Student: An aspartate on one of the target's helices meets a histidine, an arginine and a valine from this nanobody. The target is Mu-like prophage protein gp37, from Enterobacterales.

Target sequence: MITTIEDALCLRLHEGLGLMVSDVVSWDVMTDDLAVILGRLPGAFVTFTGITSSVAHDTRRTRYKVSGRFGVYVADYNLRENEAIRHGGVRLDEPGCYRMVRAVRRLLSGQDLGLNIGCLQPATVRPVTNRVFSEQAVAMYECLFDTTWYEDTLPNRSWPVPPDSDDLPDMDFVRWQGRMDAPVPPHHSTHGAFSIDGEVVAQDIVNHQKTTETSDD

Starting nanobody: QVQLVESGGGMVQPGGSLRLSCAASGFTFSSYHMSWVRRAPGKGPEWVSTIGRNGSVTSYADSVKGRFTISRDNAKNTLYLQMNSLKPEDTALYYCTAAKNLYNYGLEPGYDYWGQGTQVTVSS

Co-folded model of the target and the binder:
């Protein structure tokens, strides 16, 4: 769900912001640094900031309602000049970020992005301060949005069952060779799951091992 | 070496169907947004469709919405475009593209990687 919401945010902002930004970027927490941000201005940067709560949806606790928070960071060069350099000059430039903040909140507030989520609720907007941003004359603002979705639980003391399809989220337990419960087959308990798992796991391992995050390189 | 290799193009009558495929190698496929871009004779590139990293989120140009379906198989590192109800105006060279960013600032908006393209011709 998190990656799905991030991708939906990126696509919505890409289509909606048009030429207001040069990039809409999925912010990779492990690989992103300030040099990446500075190279993509004016820009919008999408990240997951956290789960704020998980509340049982039913009395059997088979499903939890998750409240999640996403950040959209907008950044541009702030062309406010040092007044000590200009004798009587007037700076007329405003930071592009205020236009971007307004546009982002207009595009996202009240949207479900075509997903099974709660409509995005706009939350706080805050300036992001950093020594490098100040030195590069960069303004950045954090625009927070809240949404909700549901997560199902496994039965108590059970393990995931291999999913019927390679595109289901529980396929990750197959790919990463986690402990799984056997499906309830007609005749052979391990046949389909392990045969499919071996092939899929080998492909994922090769892709994972062959590539570093391209945003880092 | 990064490669994107398209296949499945050809000649088809109006109203027909084709399925394009794009085999990817040399990069972490599941970390990239994938797109189809087409170039008709005498025209510039036209964006067709984009799919998010896990395949759950899709977007389409108005000219193809409801007729084309983008999909991906991250286990096979393959991107697909199912094209139905084809029209003569769909005649173009279709490119598979990959981007870490969905939109790039500059004169040449950047997909990070491009295939060589596969020709689709729709004529009676």
């Amino acid at each position: 769900m998190i990656t799905t919401i991030e991708d939906a945010l990126c696509l919505r902002l890409h289509e909606g912001l048009g030429l207001m930004v040069s990039d809409v970027v999925s912010w990779d927490v492990m690989t992103d640094d300030l040099a990446v941000i500075l190279g993509r201005l004016p820009g919008a940067f999408v990240t997951f900031t956290g789960i704020t709560s998980s509340v049982a949806h039913d009395t059997r606790r088979t499903r939890y309602k998750v409240s999640g928070r996403f950040g959209v960071y907008v950044a541009d060069y702030n062309l406010r000049e040092n007044e000590a350099i200009r004798h009587g000059g007037v700076r007329l430039d405003e930071p592009g970020c205020y236009r971007m903040v307004r546009a982002v909140r207009r595009l996202l507030s009240g949207q479900d992005l075509g997903l099974n989520i709660g409509c995005l609720q706009p939350a706080t907007v805050r300036p992001v301060t950093n020594r490098v941003f100040s030195e590069q004359a960069v303004a950045m603002y954090e625009c927070l949005f809240d949404t909700t979705w549901y997560e199902d639980t496994l039965p108590n003391r059970s393990w995931p069952v291999p999913p019927d399809s390679d595109d289901l989220p529980d396929m990750d337990f197959v790919r990463w060779q986690g402990r799984m419960d056997a499906p309830v087959p007609p005749h052979h308990s391990t046949h389909g799951a392990f045969s499919i798992d071996g092939e899929v796991v080998a492909q994922d391992i090769v892709n994972h091992q062959k590539t570093t995050e391209t945003s880092d390189d | 070496q990064v490669q994107l290799v398209e296949s499945g193009g050809g000649m088809v009558q109006p109203g027909g169907s084709l399925r394009l495929s794009c085999a990817a190698s040399g990069f972490t496929f599941s970390s990239y947004h994938m797109s189809w871009v087409r170039r008709a004779p005498g025209k510039g590139p036209e964006w067709v469709s984009t799919i998010g990293r896990n395949g759950s989120v899709t977007s389409y140009a108005d000219s193809v919405k409801g007729r084309f379906t983008i999909s991906r198989d991250n286990a096979k590192n393959t991107l697909y475009l199912q094209m139905n109800s084809l029209k003569p105006e769909d005649t173009a060279l279709y490119y598979c593209t990959a981007a870490k960013n969905l939109y790039n600032y500059g004169l040449e908006p950047g997909y990070d990687y491009w295939g060589q393209g596969t020709q689709v011709t729709v004529s009676s």

Tutor: That aspartate is D7, numbering sequentially along each chain, with no antibody scheme. Every structure and every verdict on binding here is computed, not measured.

Student: What does R53I, in the binder's CDR2, do?

Tutor: It makes binding less likely, by the model. R53 forms salt bridges with target E6 and D7 and rests against T3. Isoleucine gets no reliable placement, plausibly because it cannot pair with those acids.

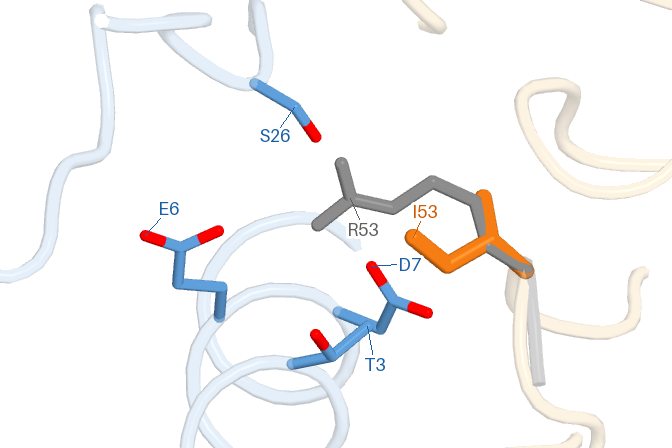
R53I is overlaid on the parent pose near target T3, E6 and D7, with the old side chain gray, the new one orange and target residues blue. Only one of the repeated predictions is pictured each time, with dashes for its possible hydrogen bonds; the description keeps to bonds found in a majority of the models.

Student: And N101F, in CDR3?

Tutor: This variant is predicted less likely to bind. N101 lies against target V25; with phenylalanine, the model finds no convincing pose. The ring may be too bulky there.

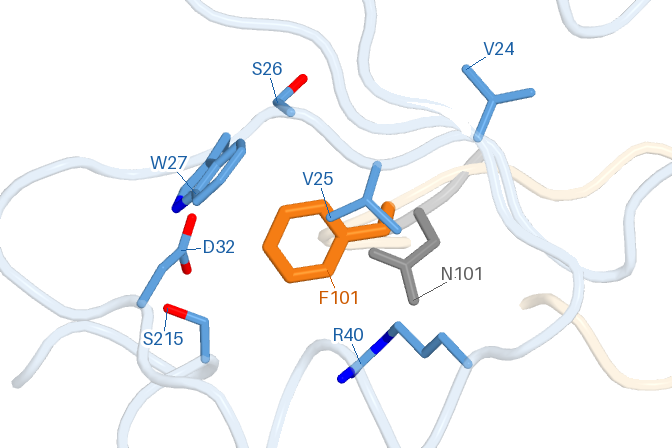
N101F is overlaid on the parent pose near target V25 and R40.

Student: What about G26H in CDR1 together with N54K in CDR2?

Tutor: The modelled chance of binding falls. Binder G26 has no stable contact, while N54 hydrogen-bonds to target T4. Losing that bond could matter, but the pose is uncertain and neither change is isolated.

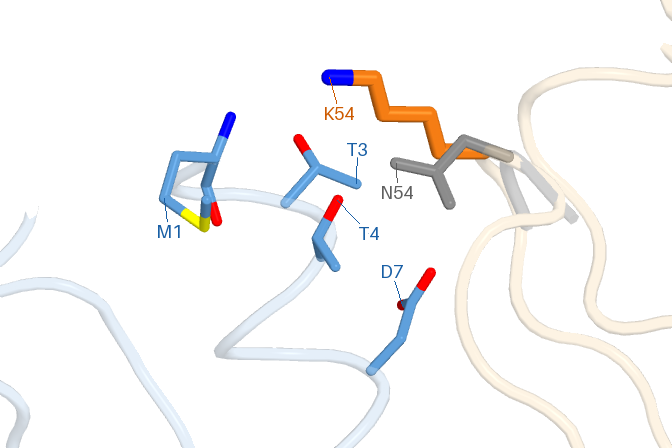
N54K is shown with target T3, T4 and D7.

Student: How does V57L, in CDR2, fare?

Tutor: It is less likely to bind, by the model. V57 nestles among target T4, D7, A8 and L11 on one helix face. Leucine gives no dependable pose, suggesting little room for an extra carbon.

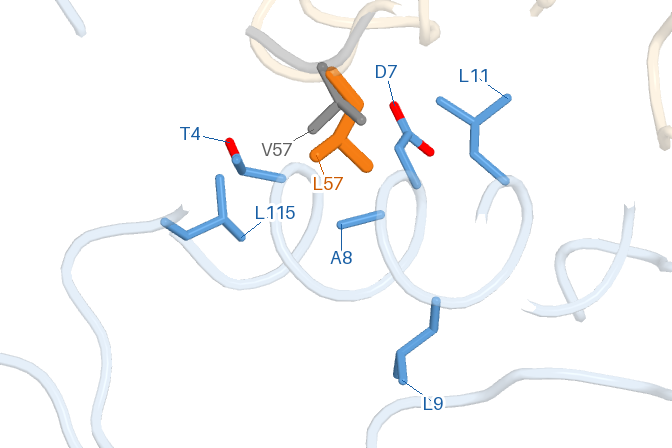
V57L is overlaid on the parent pose near target T4, D7, A8 and L11.

Student: And N104D, in CDR3?

Tutor: The model rates binding less likely. N104 makes a backbone-to-backbone hydrogen bond with target S22. Aspartate could make it too, so that contact doesn't explain why the pose becomes uncertain; the added charge might.

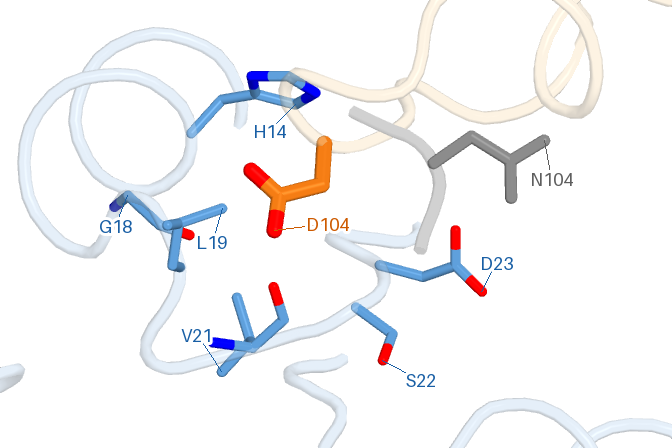
N104D is shown with target H14, S22 and D23.

Student: What happens with N101E?

Tutor: Binding is less likely in the prediction, and no trustworthy pose preserves the contact with target V25. Glutamate and phenylalanine are both larger than asparagine, so size may be their shared problem.

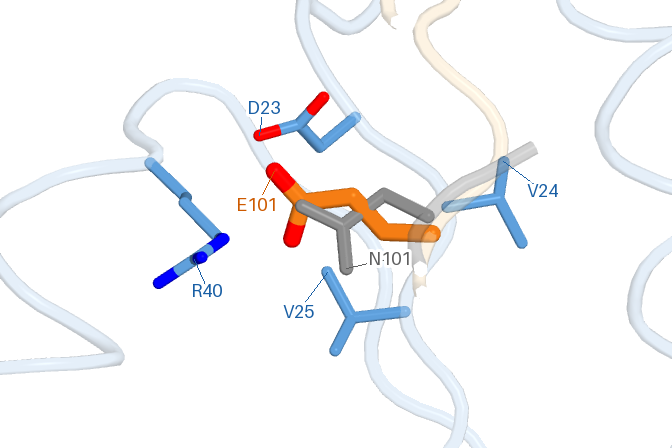
N101E is overlaid on the parent pose near target D23, V25 and R40.

Student: And Y32I, in CDR1, with N54H?

Tutor: By the model, this pair is less likely to bind, and its placement is unresolved. Binder Y32 has no consistent target contact, though it could support its loop. Histidine may disrupt N54's bond to target T4, but either change could be responsible.

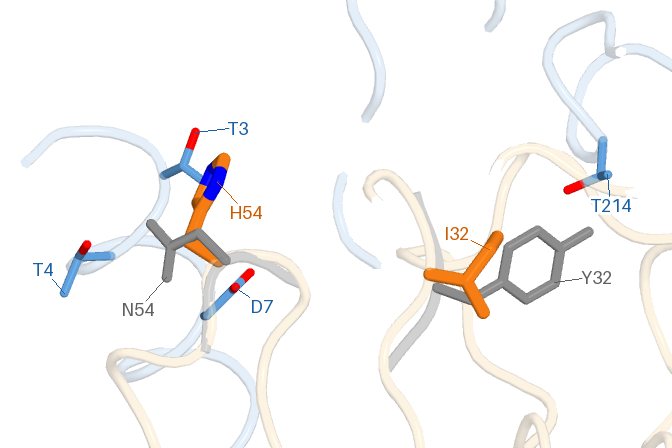
N54H and Y32I are overlaid on the parent pose near target T3, T4 and D7.

Student: What does Y105R, in CDR3, do?

Tutor: It makes binding more likely, by the model, and joins the parent sequence. Tyrosine and arginine both lean on target S22, so the contacts don't explain the gain.

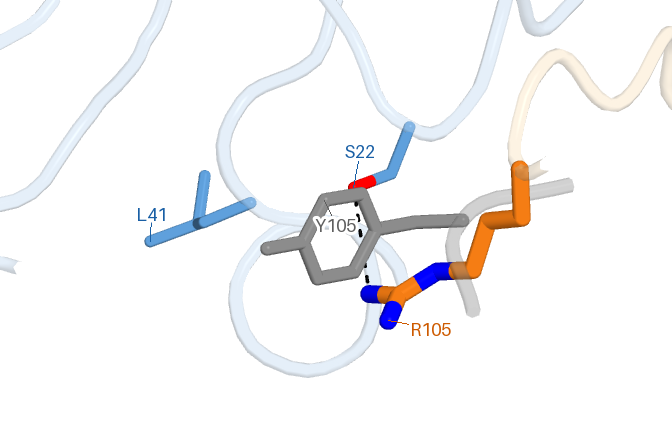
Y105R is shown with target S22 and L41.

Student: How about N54H with S59Y, both in CDR2?

Tutor: This variant is predicted far less likely to bind than the new parent sequence, and has no credible pose. It replaces two hydrogen-bonding residues: N54, paired with target T4, and S59, paired with target E15. Rings may fit poorly where small polar groups sit, though their separate effects are unknown.

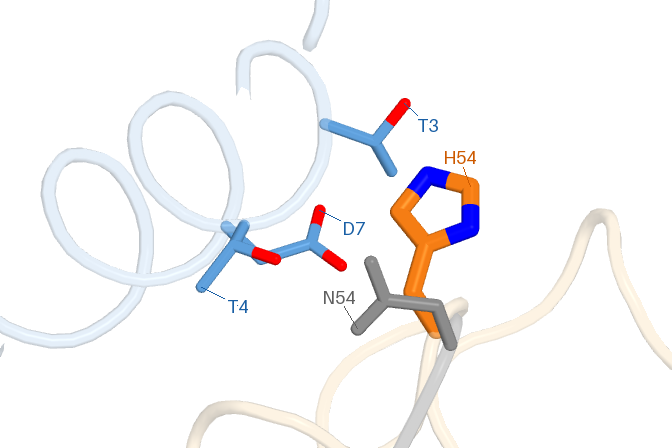
N54H is overlaid on the parent pose near target T3, T4 and D7.

Student: And S56Q, in CDR2, with R105G?

Tutor: The model finds this one more likely to bind, so both changes carry forward. S56 simply touches target T4, whereas the longer glutamine hydrogen-bonds to it. Glycine gives up arginine's contact with target S22. The new bond or a more flexible loop could help, but neither change can take the credit alone.

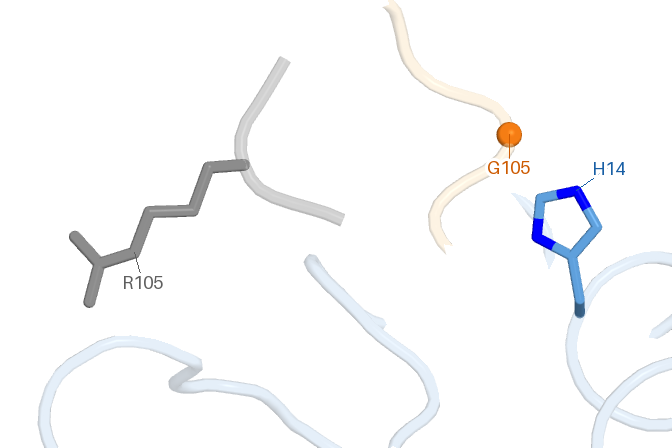
R105G is shown near target H14, with the old binder overlaid on the new pose.

Student: What about R53N with G105L?

Tutor: Predicted binding becomes far less likely, with no settled pose. Asparagine lacks the charge for R53's salt bridges to target E6 and D7, while leucine adds bulk where glycine has no regular contact. The result echoes R53I, although G105L may contribute.

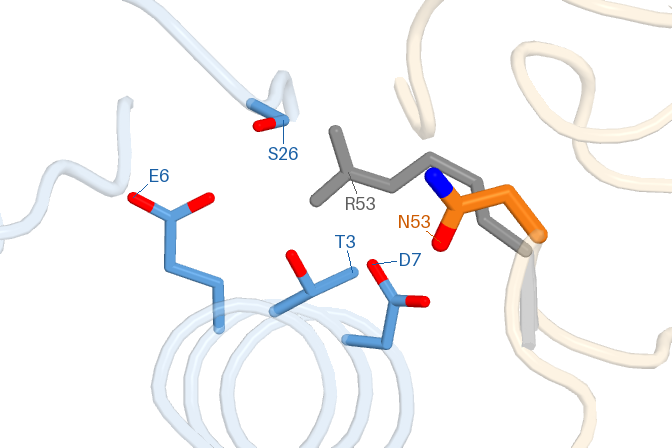
R53N is overlaid on the parent pose near target T3, E6 and D7.

Student: How does H33W, in CDR1, fare?

Tutor: It is far more likely to bind, by the model, and becomes the parent sequence. H33 hydrogen-bonds to target D7 in the starting design but has no persistent contact by this stage. Tryptophan spreads across target D7, C10 and L11, and its broad ring probably fills space that histidine leaves open.

Elsewhere, binder V57 gains contact with target T4, and binder N104 bonds to the backbone of target H14. Binder T50 loses its contact with target L11, and binder Y103 its backbone bond to H14.

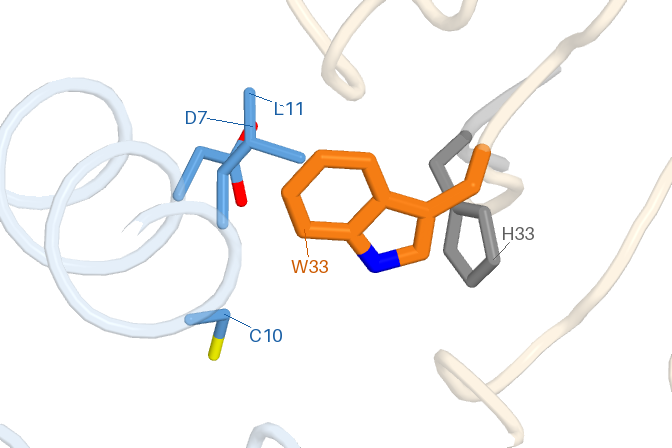
H33W is shown with target D7, C10 and L11.

Student: And L102F with N104S, in CDR3?

Tutor: Together they leave the binder far less likely to bind, by the model. L102 sits against target C10, L11 and H14 and pairs backbones with V24. Binder N104 by now hydrogen-bonds to target H14, G18 and S22.

In the variant, the pose shifts. Phenylalanine touches target C10, H14 and V24 but loses L11 and the backbone bond, while serine bonds to target D23 and V24. Binder R53 also loses its packing against target D7 and a bond to S26. The new contacts apparently cannot replace the old fit.

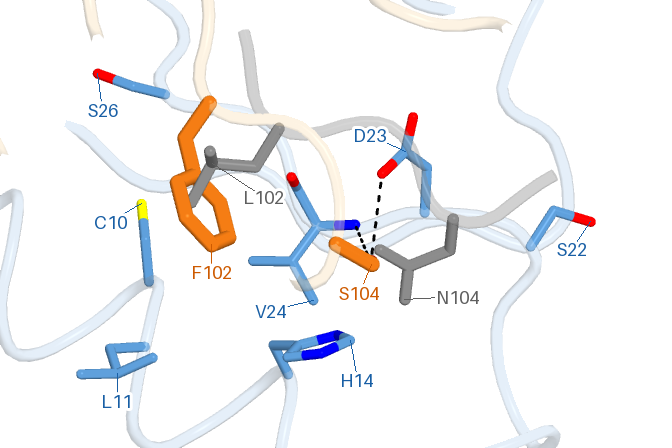
L102F and N104S are shown near target C10, H14, D23 and V24, with the old binder overlaid on the new pose.

Student: What does L102N do alone?

Tutor: It lowers the predicted likelihood of binding. Asparagine leaves leucine's patch on the helix to bond with target D23 and touch V25, and binder N104 loses its bonds to the backbone of target H14 and G18. Leucine's nonpolar shape seems to hold the loop in place.

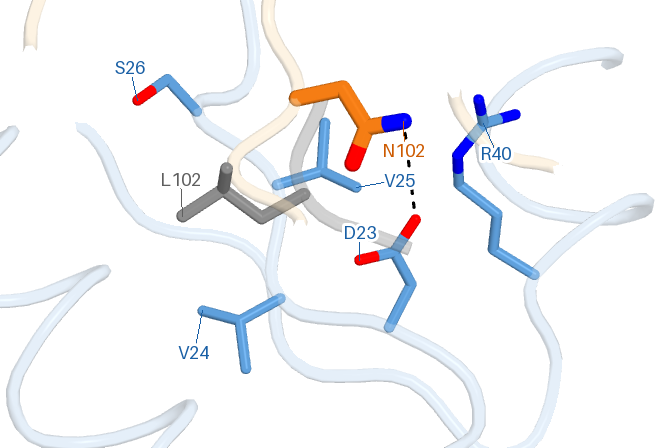
L102N is shown near target D23, V24 and V25, with the old binder overlaid on the new pose.

Student: And V57F?

Tutor: The model makes it far less likely to bind. Valine's fit against target T4, D7, A8 and L11 gives way to an uncertain pose. As with leucine, crowding is a reasonable explanation.

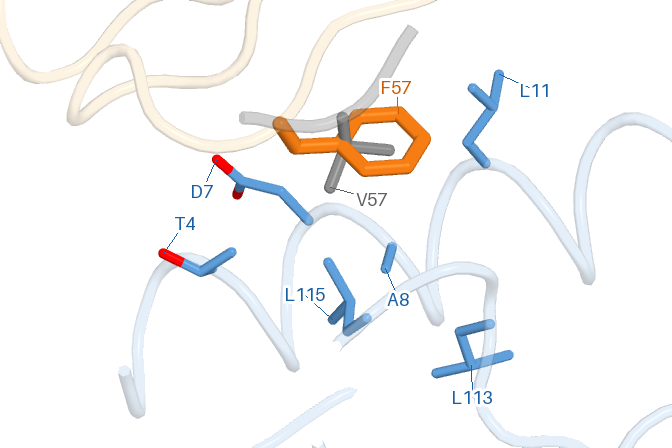
V57F is shown with target T4, D7, A8 and L11.

Student: Which design ranks highest overall?

Tutor: The one carrying H33W, S56Q and Y105G relative to the start. By the model, it is far more likely to bind than the starting design, and its interface is confidently predicted. Here its Q56 rests against target T4 without the earlier hydrogen bond.

Final sequence: QVQLVESGGGMVQPGGSLRLSCAASGFTFSSYWMSWVRRAPGKGPEWVSTIGRNGQVTSYADSVKGRFTISRDNAKNTLYLQMNSLKPEDTALYYCTAAKNLYNGGLEPGYDYWGQGTQVTVSS

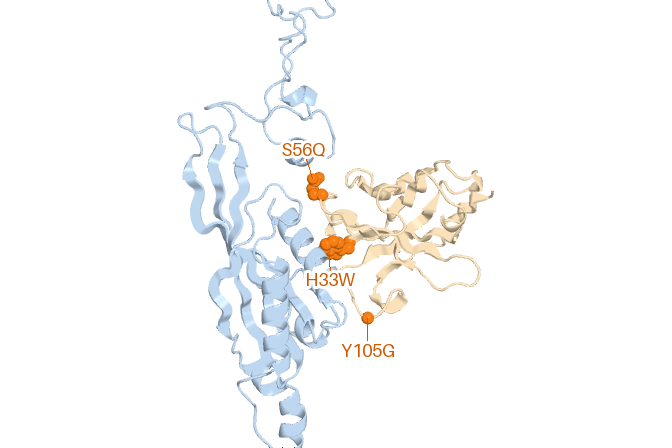
The final complex shows the target in pale blue and the binder in pale orange, with side chains that differ from the start as orange spheres.

Student: So what does this target want from a binder?

Tutor: The predictions favor nonpolar cover for the target helix around C10 and L11, supplied by a broad ring at binder position 33, a compact valine at 57 and leucine at 102. They favor a long, positive side chain at 53, facing target E6 and D7.

Around that core, they favor keeping the binder's small polar residues: N54 by target T4, S59 by E15, N101 by V25, and N104 by H14, G18 and S22. The evidence for 54 and 59 comes only from paired changes, and position 105 needs no target contact. They disfavor removing the charge at 53, enlarging 57 or 101, making 102 polar, or putting an acid at 104.